# Substitutions in a minibinder against octanoyltransferase

The target is octanoyltransferase from *Shewanella loihica*.

Target sequence: MPLKDTVLHIRHLGRQDYESVWHAMQEYTDNRDETSRDELWIVEHPPVFTQGQAGKSEHILNPGDIPVIQVDRGGQVTYHGPGQLVAYPLLDIKRLKIGVRQLVTDIEQSIVKMLALYGIEAYPKADAPGVYVEERKIASLGLRIRKGCSFHGLALNVDMDMSPFQRINPCGYAGLEMAQCKPLKGPQSVEEAGEKLIQTFSQELGYQHLEHHQGLTD

Starting minibinder: MSTDELVDEFVDRLWDKGYYDYLLGIYVRRDGKIVKNYFILIPPDDGEPTENTVVVPVRIDDVTVYVWLPKDAPESAKEAARRAYEEVMQ

Predicted starting complex, target first:
Amino acid sequence: MPLKDTVLHIRHLGRQDYESVWHAMQEYTDNRDETSRDELWIVEHPPVFTQGQAGKSEHILNPGDIPVIQVDRGGQVTYHGPGQLVAYPLLDIKRLKIGVRQLVTDIEQSIVKMLALYGIEAYPKADAPGVYVEERKIASLGLRIRKGCSFHGLALNVDMDMSPFQRINPCGYAGLEMAQCKPLKGPQSVEEAGEKLIQTFSQELGYQHLEHHQGLTD
Amino acid sequence: MSTDELVDEFVDRLWDKGYYDYLLGIYVRRDGKIVKNYFILIPPDDGEPTENTVVVPVRIDDVTVYVWLPKDAPESAKEAARRAYEEVMQ
């Protein structure tokens, strides 16, 4: 099938400022057309709280010295910091012939299947997008679609300082507990988690060919 | 079609209408409880807009589907939800 022969371009960004990558996603999405590539950007961010378009300020409890940035993704407030794997799928979902509902499901299943490689039983929830282990949220999702193309994405907690999550009500739910991979015998680093996620993500979405790039330039 | 199937069809049609630039999220309530959520998060307050958004409710049988749009979204975004509803209910 022609759609399943599309190459997925993986960009390894390392640790990068949130706003710089966010603006780069906006530029890619604003400038792309039918010939543009599907990309998956793998990144870590310095500490930052991001408030999505559905976010309410009452769920930002005590940000302290961590900056709070209003962004254009869907969803509520969340946190990014070192040791969290962030992956941004920049996909033409018209070309994939799926809707955003299916994309969210595929992202969740990619994470579930990746954690299953480590014997971790994870699951999505119909009423609260994300991936959960024993009622604790281990991965957060938030997307935006423009011109039928996705940006923003997922954040998987791997080996990070979890205390900033206590300064917000993640996803608008007071008392939501967060988990991460390393204590559960999952991936031990963002790099390990990224490698495994790329495999399950490409399989779930049906990409047969991957090309790897360092940074935002070819 | 069952209520759940009608909701899924409504959501699929709404996504297919090409209002991607304006559609920020969708959630579904039944009896005051969220039963489906298509984005990371829905606020706990039913149907209340945020400072950056408005919410368009669409009633399908015993559930309400809340369609979240940017505050400055055009009236055509509401019309897209209405058209998707009409197509599903035909």

All structures and binding outcomes described here are computed, and none has been measured experimentally.

## I40G

The first mutant replaces the binder's loop residue I40 with glycine. The isoleucine's contacts are unknown because the starting design cannot be placed reliably on the target. In silico, affinity improves greatly over the starting design. G40 lies in light contact with target V104, P129, L141 and G142, so removing the side chain probably lets the loop settle against this surface. I40G is carried forward.

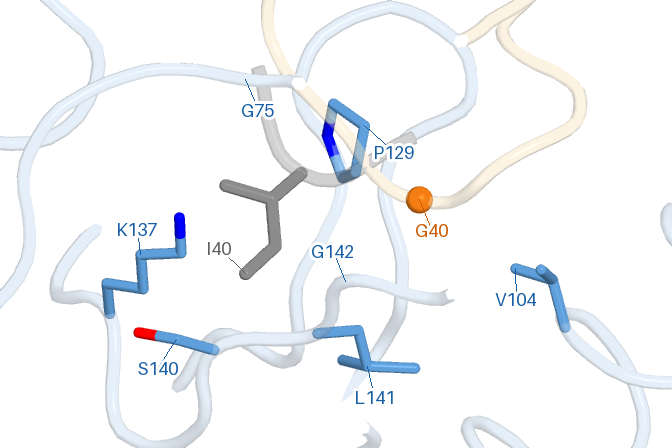
I40G beside target V104, P129, L141 and G142, with the old side chain in gray, the new residue in orange and target residues in blue. The close-ups each come from a single predicted structure, whose polar contacts are dashed; the text goes by what most predictions agree on, which may be fewer bonds.

## I34V+L41D+I42D+D45E

Binder strand residue I34 rests on target D127. In the loop, L41 contacts target G74, G75 and G142, I42 contacts target A128, P129, C171 and Y173, and D45 grazes target Q76, C171 and G172. I34V+L41D+I42D+D45E appears to improve predicted binding, and all four substitutions are kept.

D42 forms a salt bridge with target K137 and a backbone hydrogen bond with target Q76, while binder F39 gains a backbone hydrogen bond with target L143. These may outweigh the reduced packing at 34 and 41 and the like charge of target E58 near E45, although no substitution is tested alone.

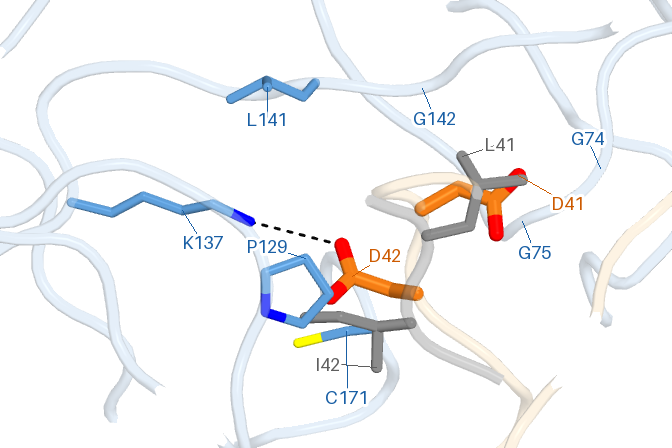
I42D and L41D with target G74, G75, P129, K137 and C171.

## D41G+D42E+E45D+T53S

Before substitution, binder D41 lies on target G74 and G75, D42 pairs with target K137, E45 sits near target E58, and strand residue T53 touches target Q53. Carrying D41G+D42E+E45D+T53S, the binder is predicted to interact far more weakly than the best design so far. E42 retains the salt bridge but loses the backbone bond to target Q76, G41 makes only faint contacts, and S53 has no stable partner. These losses may add up, and the set is discarded.

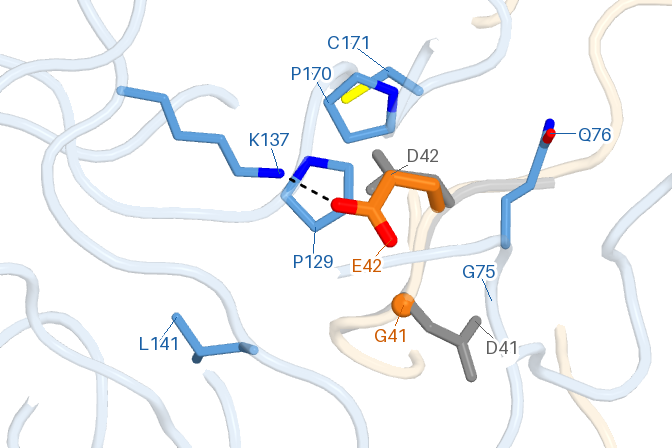
D42E and D41G with target G75, Q76, K137, P170 and C171.

## W15F

W15, in the binder's first helix, lies against target I93, K94, I145 and G148. The W15F mutant's computed affinity improves on the best design so far. F15 contacts target V100 and I145, and binder K36 gains contact with target R101. The smaller ring plausibly fits better against these two aliphatic side chains, and it is retained.

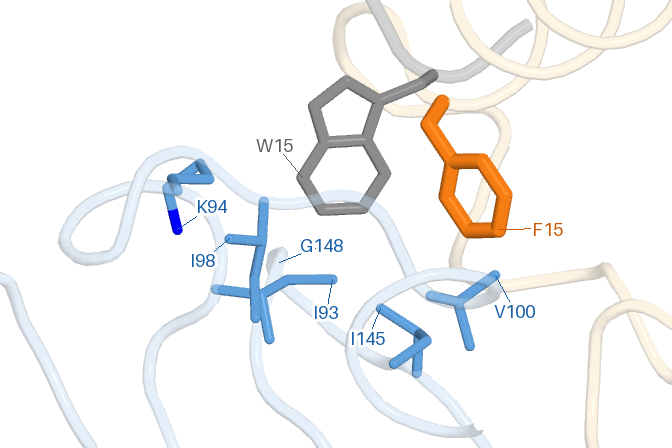
W15F with target I93, K94, V100, I145 and G148.

## D42W

Binder D42 sits against target P129 and C171 and pairs with target K137. D42W appears to impair predicted binding severely. The tryptophan reaches target A128, C171 and Y173 but cannot form a salt bridge, and binder D21 loses its contacts with target R144 and R146. Lost charge pairing and added bulk probably both contribute, and D42 stays.

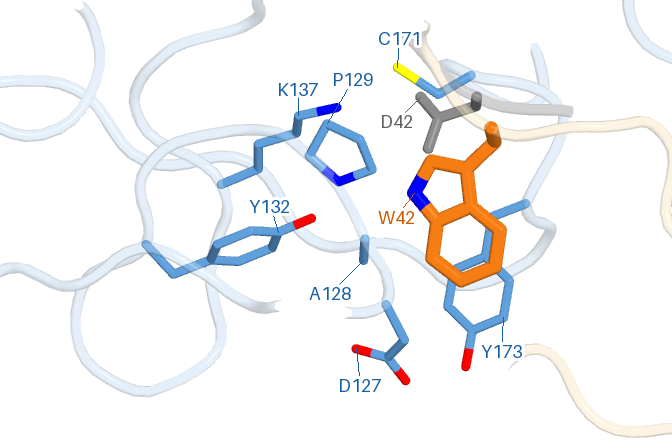
D42W with target A128, P129, K137, C171 and Y173.

## L24E+P43L

L24, on the binder's first strand, contacts target Q53 and R144, and loop residue P43 makes a backbone hydrogen bond to target Q76. With L24E+P43L, the modelled interaction is far weaker than that of the best design so far. No reliable binding arrangement emerges, so contacts cannot explain the result. A charge at a packed position or a less rigid loop could be responsible, and neither substitution is kept.

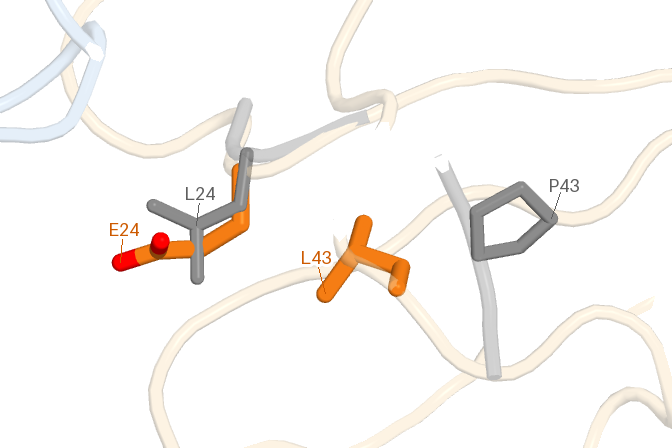
L24E and P43L, with the previous binder superimposed on the new pose.

## Y22F+F39W

Binder loop residue Y22 only brushes target R144, whereas F39 rests on target V100 and bonds backbone to backbone with target L143. In silico, the affinity of Y22F+F39W declines sharply, and the pair is dropped. F22 has no persistent contact. W39 spreads over target V100, L143, R144 and I145 but loses the backbone bond. The larger ring may displace the main chain, though the missing hydroxyl at 22 could also matter.

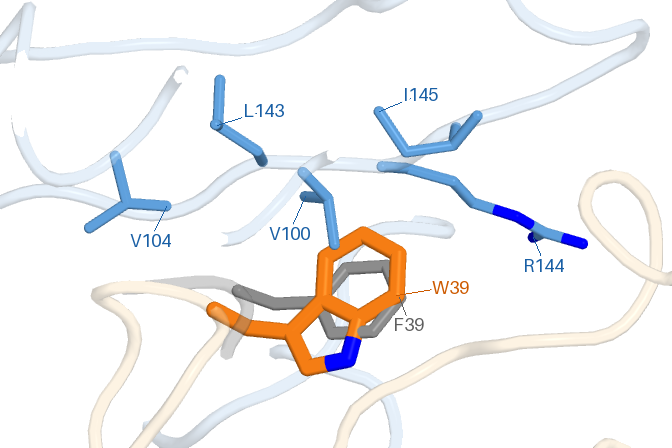
F39W with target V100, V104, L143, R144 and I145.

## G40I+D42P

This mutant restores isoleucine at binder G40, which skims target V104, P129, L141 and G142, and puts proline at D42, the partner of target K137. G40I+D42P is predicted to impair binding greatly and is not adopted. I40 lies on target G74, G75 and G142, while P42 contacts only target A128. The loop seems to shift, consistent with the earlier preference for glycine, but the proline also removes the salt bridge.

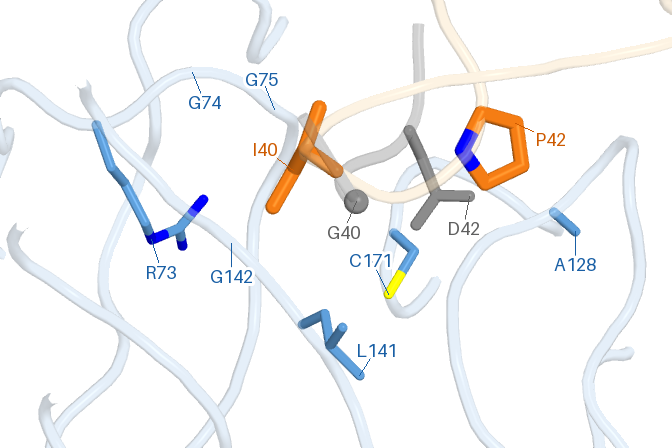
G40I and D42P with target G74, G75, A128 and G142.

## Y20F+Y38W+E45D+T53S

Binder Y20 lies along target I145 to G148, Y38 contacts target R101, E45 grazes target Q76 and G172, and T53 meets target Q53. Carrying Y20F+Y38W+E45D+T53S, the binder forms a predicted interaction that roughly matches the best design so far, which stays unchanged.

F20 and W38 both reach target V100, and D45 gains a salt bridge with target K56 and hydrogen bonds to target H59 and Q76. These gains may be offset because F20 leaves target R146 to G148, S53 packs loosely, and D45 approaches the like charge of target E58.

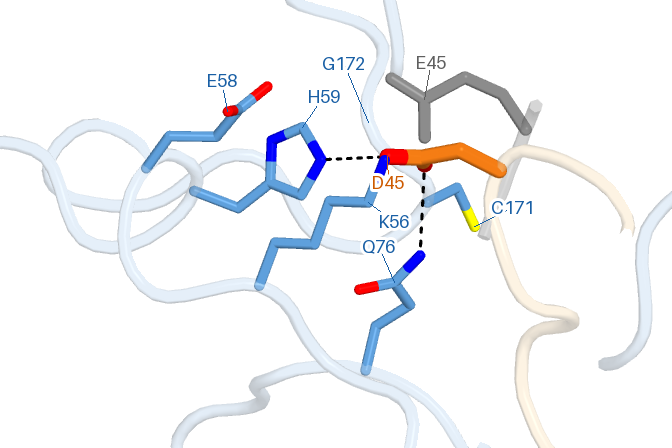
E45D with target K56, E58, H59 and Q76.

## Y20R+V34H+G40W+P44W

Binder Y20 contacts target I145 to G148, and P44 contacts target A54 and K56. V34 lightly touches target A126 and D127, as G40 does the surface around target G142. The computed affinity of Y20R+V34H+G40W+P44W falls far below the best design so far, and the set is rejected. The mutant has no dependable pose from which to read contacts. Crowding by W40 would fit the other results at that position, but the other substitutions may contribute.

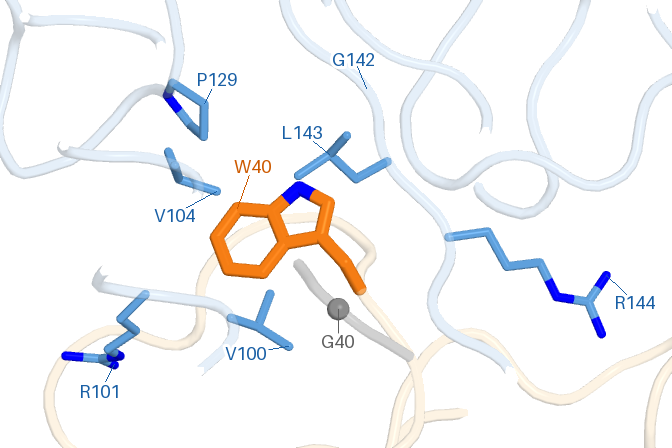
G40W with target V100, V104, P129 and G142, with the previous binder superimposed on the new pose.

## Y20F+V35Y+D41V+D42E

Binder Y20 runs along target I145 to G148, strand residue V35 grazes target A126, D41 covers target G74 and G75, and D42 pairs with target K137. Y20F+V35Y+D41V+D42E appears to have essentially no effect on predicted binding and is not carried forward.

F20 contacts target V100 and I145, Y35 stays peripheral, and V41 adds target G142. E42 trades the salt bridge for a hydrogen bond to target Y173, which suggests that other contacts can compensate for that charge pair.

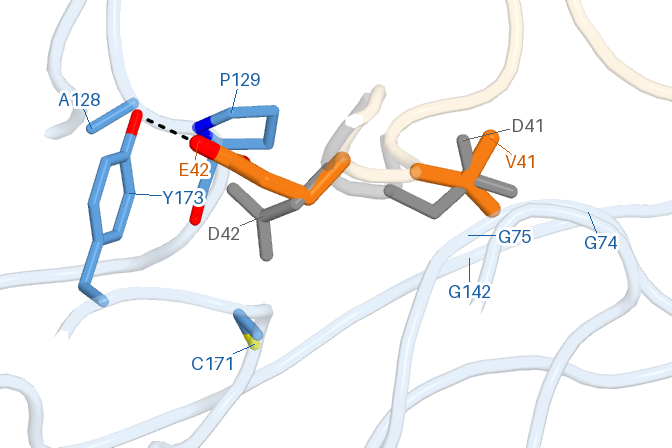
D42E and D41V with target G74, G75, P129, G142, C171 and Y173.

## Y38F

Binder loop residue Y38 leans on target R101. With Y38F, the modelled interaction is about as strong as that of the best design so far. F38 preserves that contact and adds target V100, so the hydroxyl seems dispensable. Y38 remains in the design.

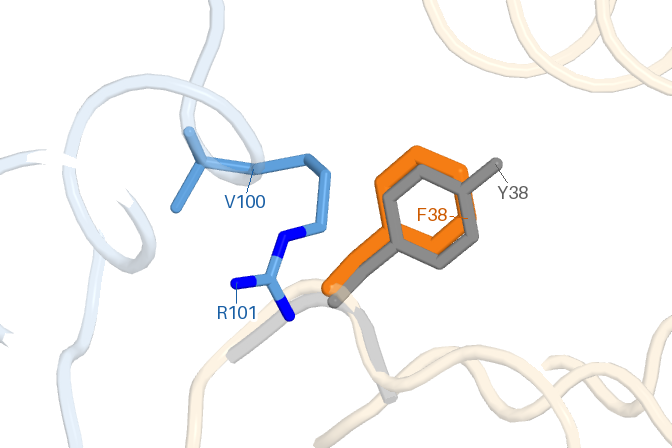
Y38F with target V100 and R101.

## F39M

Binder F39 contacts target V100 and shares a backbone hydrogen bond with target L143. In silico, the F39M mutant's affinity declines slightly, so F39 stays. Methionine maintains both interactions, although elsewhere binder P43 loses its hydrogen bond to target Q76 and binder K36 leaves target R101. A flexible chain may hold the loop a little less firmly than a ring.

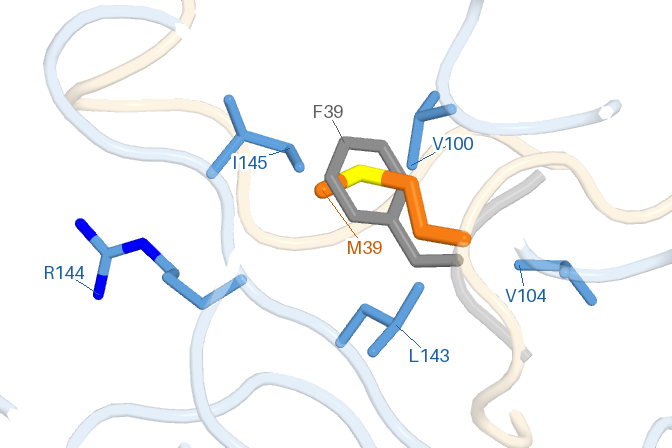
F39M with target V100, V104, L143 and I145.

## Y20H+D41N

Binder Y20 lies along target I145 to G148, and D41 sits on target G74 and G75. Y20H+D41N appears to improve predicted binding slightly, and both substitutions are kept. H20 covers less of the target but forms a hydrogen bond to the backbone of target G148, while N41 stays on the two glycines. Either the new bond or the removal of a charge beside the glycines could account for the gain.

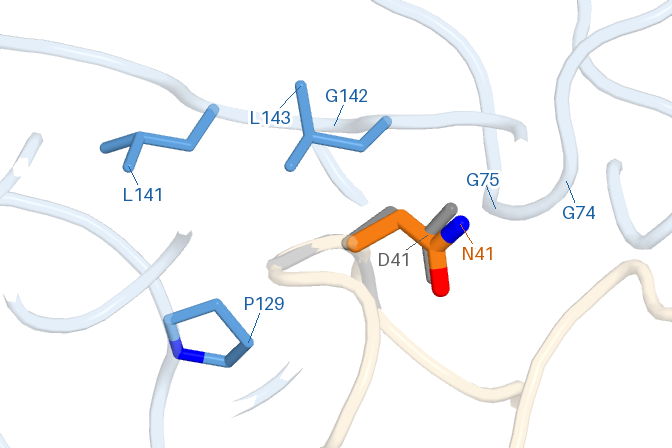
D41N with target G74, G75, G142 and L143.

## Y38E+G40Y

Binder Y38 rests on target R101, and G40 lightly meets target V104, P129, L141 and G142. Carrying Y38E+G40Y, the binder is expected to interact far more weakly than the best design so far, and the pair is discarded. E38 forms a salt bridge with target R101, but Y40 contacts only target P129, and binder D21 loses its backbone bond to target R144. Bulk at 40 is again a likely cause, although loss of the ring at 38 is not tested separately.

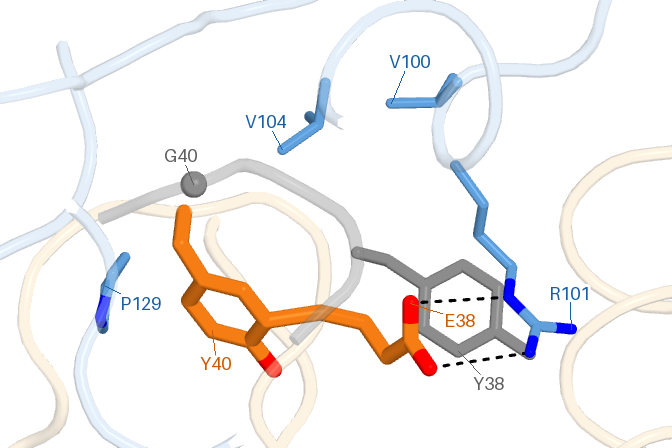
G40Y and Y38E with target V100, R101, V104 and P129.

## H20Y+P70V

Binder H20 contacts target I145 and bonds to the backbone of target G148, while P70, on the fourth strand, just reaches target R144. The computed affinity of H20Y+P70V improves slightly on the best design so far, and both substitutions are adopted. Y20 touches only target I145, V70 remains marginal, and binder P43 gains contact with target P129. These contacts do not clearly explain the gain, but they suggest that the histidine's hydrogen bond is not essential.

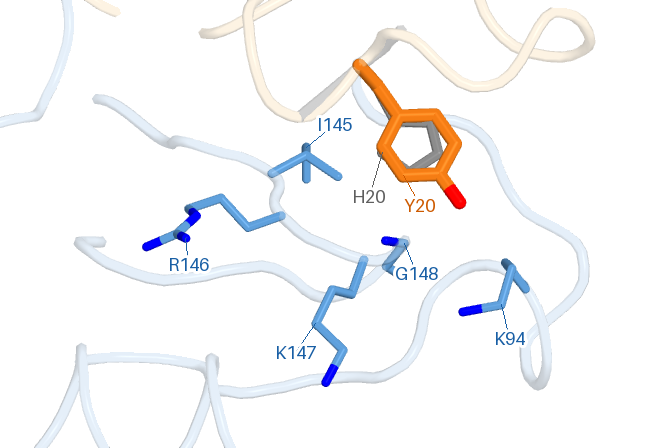
H20Y with target I145, R146, K147 and G148.

## L24H+T53M

Binder strand residues L24 and T53 both contact target Q53, and L24 also meets target G74 and R144. L24H+T53M appears to impair predicted binding and is not retained. H24 has the same partners as the leucine, and M53 adds target A54, but binder P44 leaves that alanine and binder F15 leaves target V100. The longer methionine may nudge the loop aside, or the more polar histidine may pack less well.

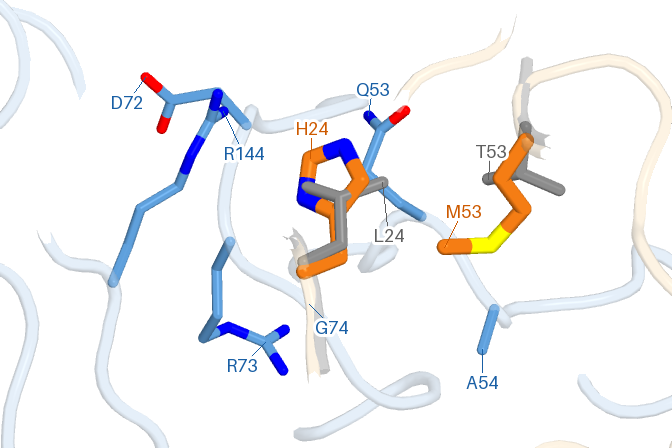
L24H and T53M with target Q53, A54, G74 and R144.

## W15F+I34V+I40G+L41N+I42D+D45E+P70V

The best design overall is the one reached with H20Y+P70V. It differs from the start by these seven substitutions and is predicted to bind far better, with a confidently modelled interface.

Final sequence: MSTDELVDEFVDRLFDKGYYDYLLGIYVRRDGKVVKNYFGNDPPEDGEPTENTVVVPVRIDDVTVYVWLVKDAPESAKEAARRAYEEVMQ

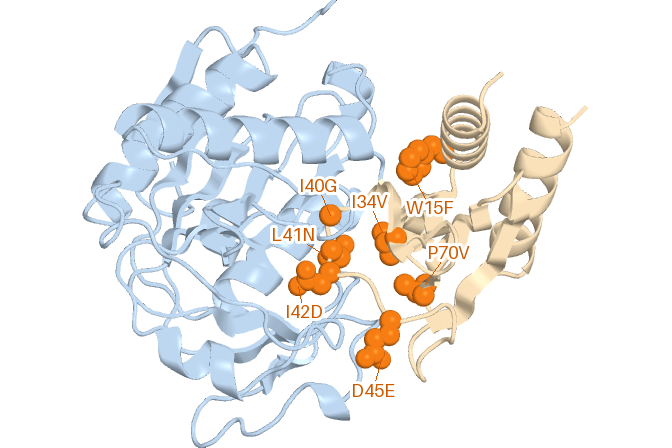
The final complex, with the target in pale blue, the binder in pale orange and side chains that differ from the start as orange spheres.

## What the predictions favor

The predictions favor a binder whose loop at 38 to 45 lies close against the target, with backbone hydrogen bonds from F39 to target L143 and from P43 to target Q76. Glycine at 40 is the clearest preference, since every design with isoleucine, tryptophan or tyrosine there fares far worse. Phenylalanine at 39 suits target V100 and I145 and is slightly preferred to methionine. Aspartate at 42 complements target K137, whereas tryptophan is strongly disfavored and glutamate is tolerated in one of two combinations. Position 38 accepts several aromatic rings against target R101, and position 41 accepts asparagine, aspartate or valine over target G74 and G75.

Outside this loop, the predictions favor phenylalanine over tryptophan at binder position 15, near target V100, and tolerate several rings at 20, beside target I145. Binder D21 holds target R144 to K147, and L24 and T53 cover target Q53. These are reasonable to preserve, although D21 is never varied and the other two change only in combinations.

The main things to avoid are bulk at 40 and 42 and changes that disturb the backbone hydrogen bonds. Extra salt bridges to target R101 are a poor guide, because they appear repeatedly in mutants predicted to bind far more weakly.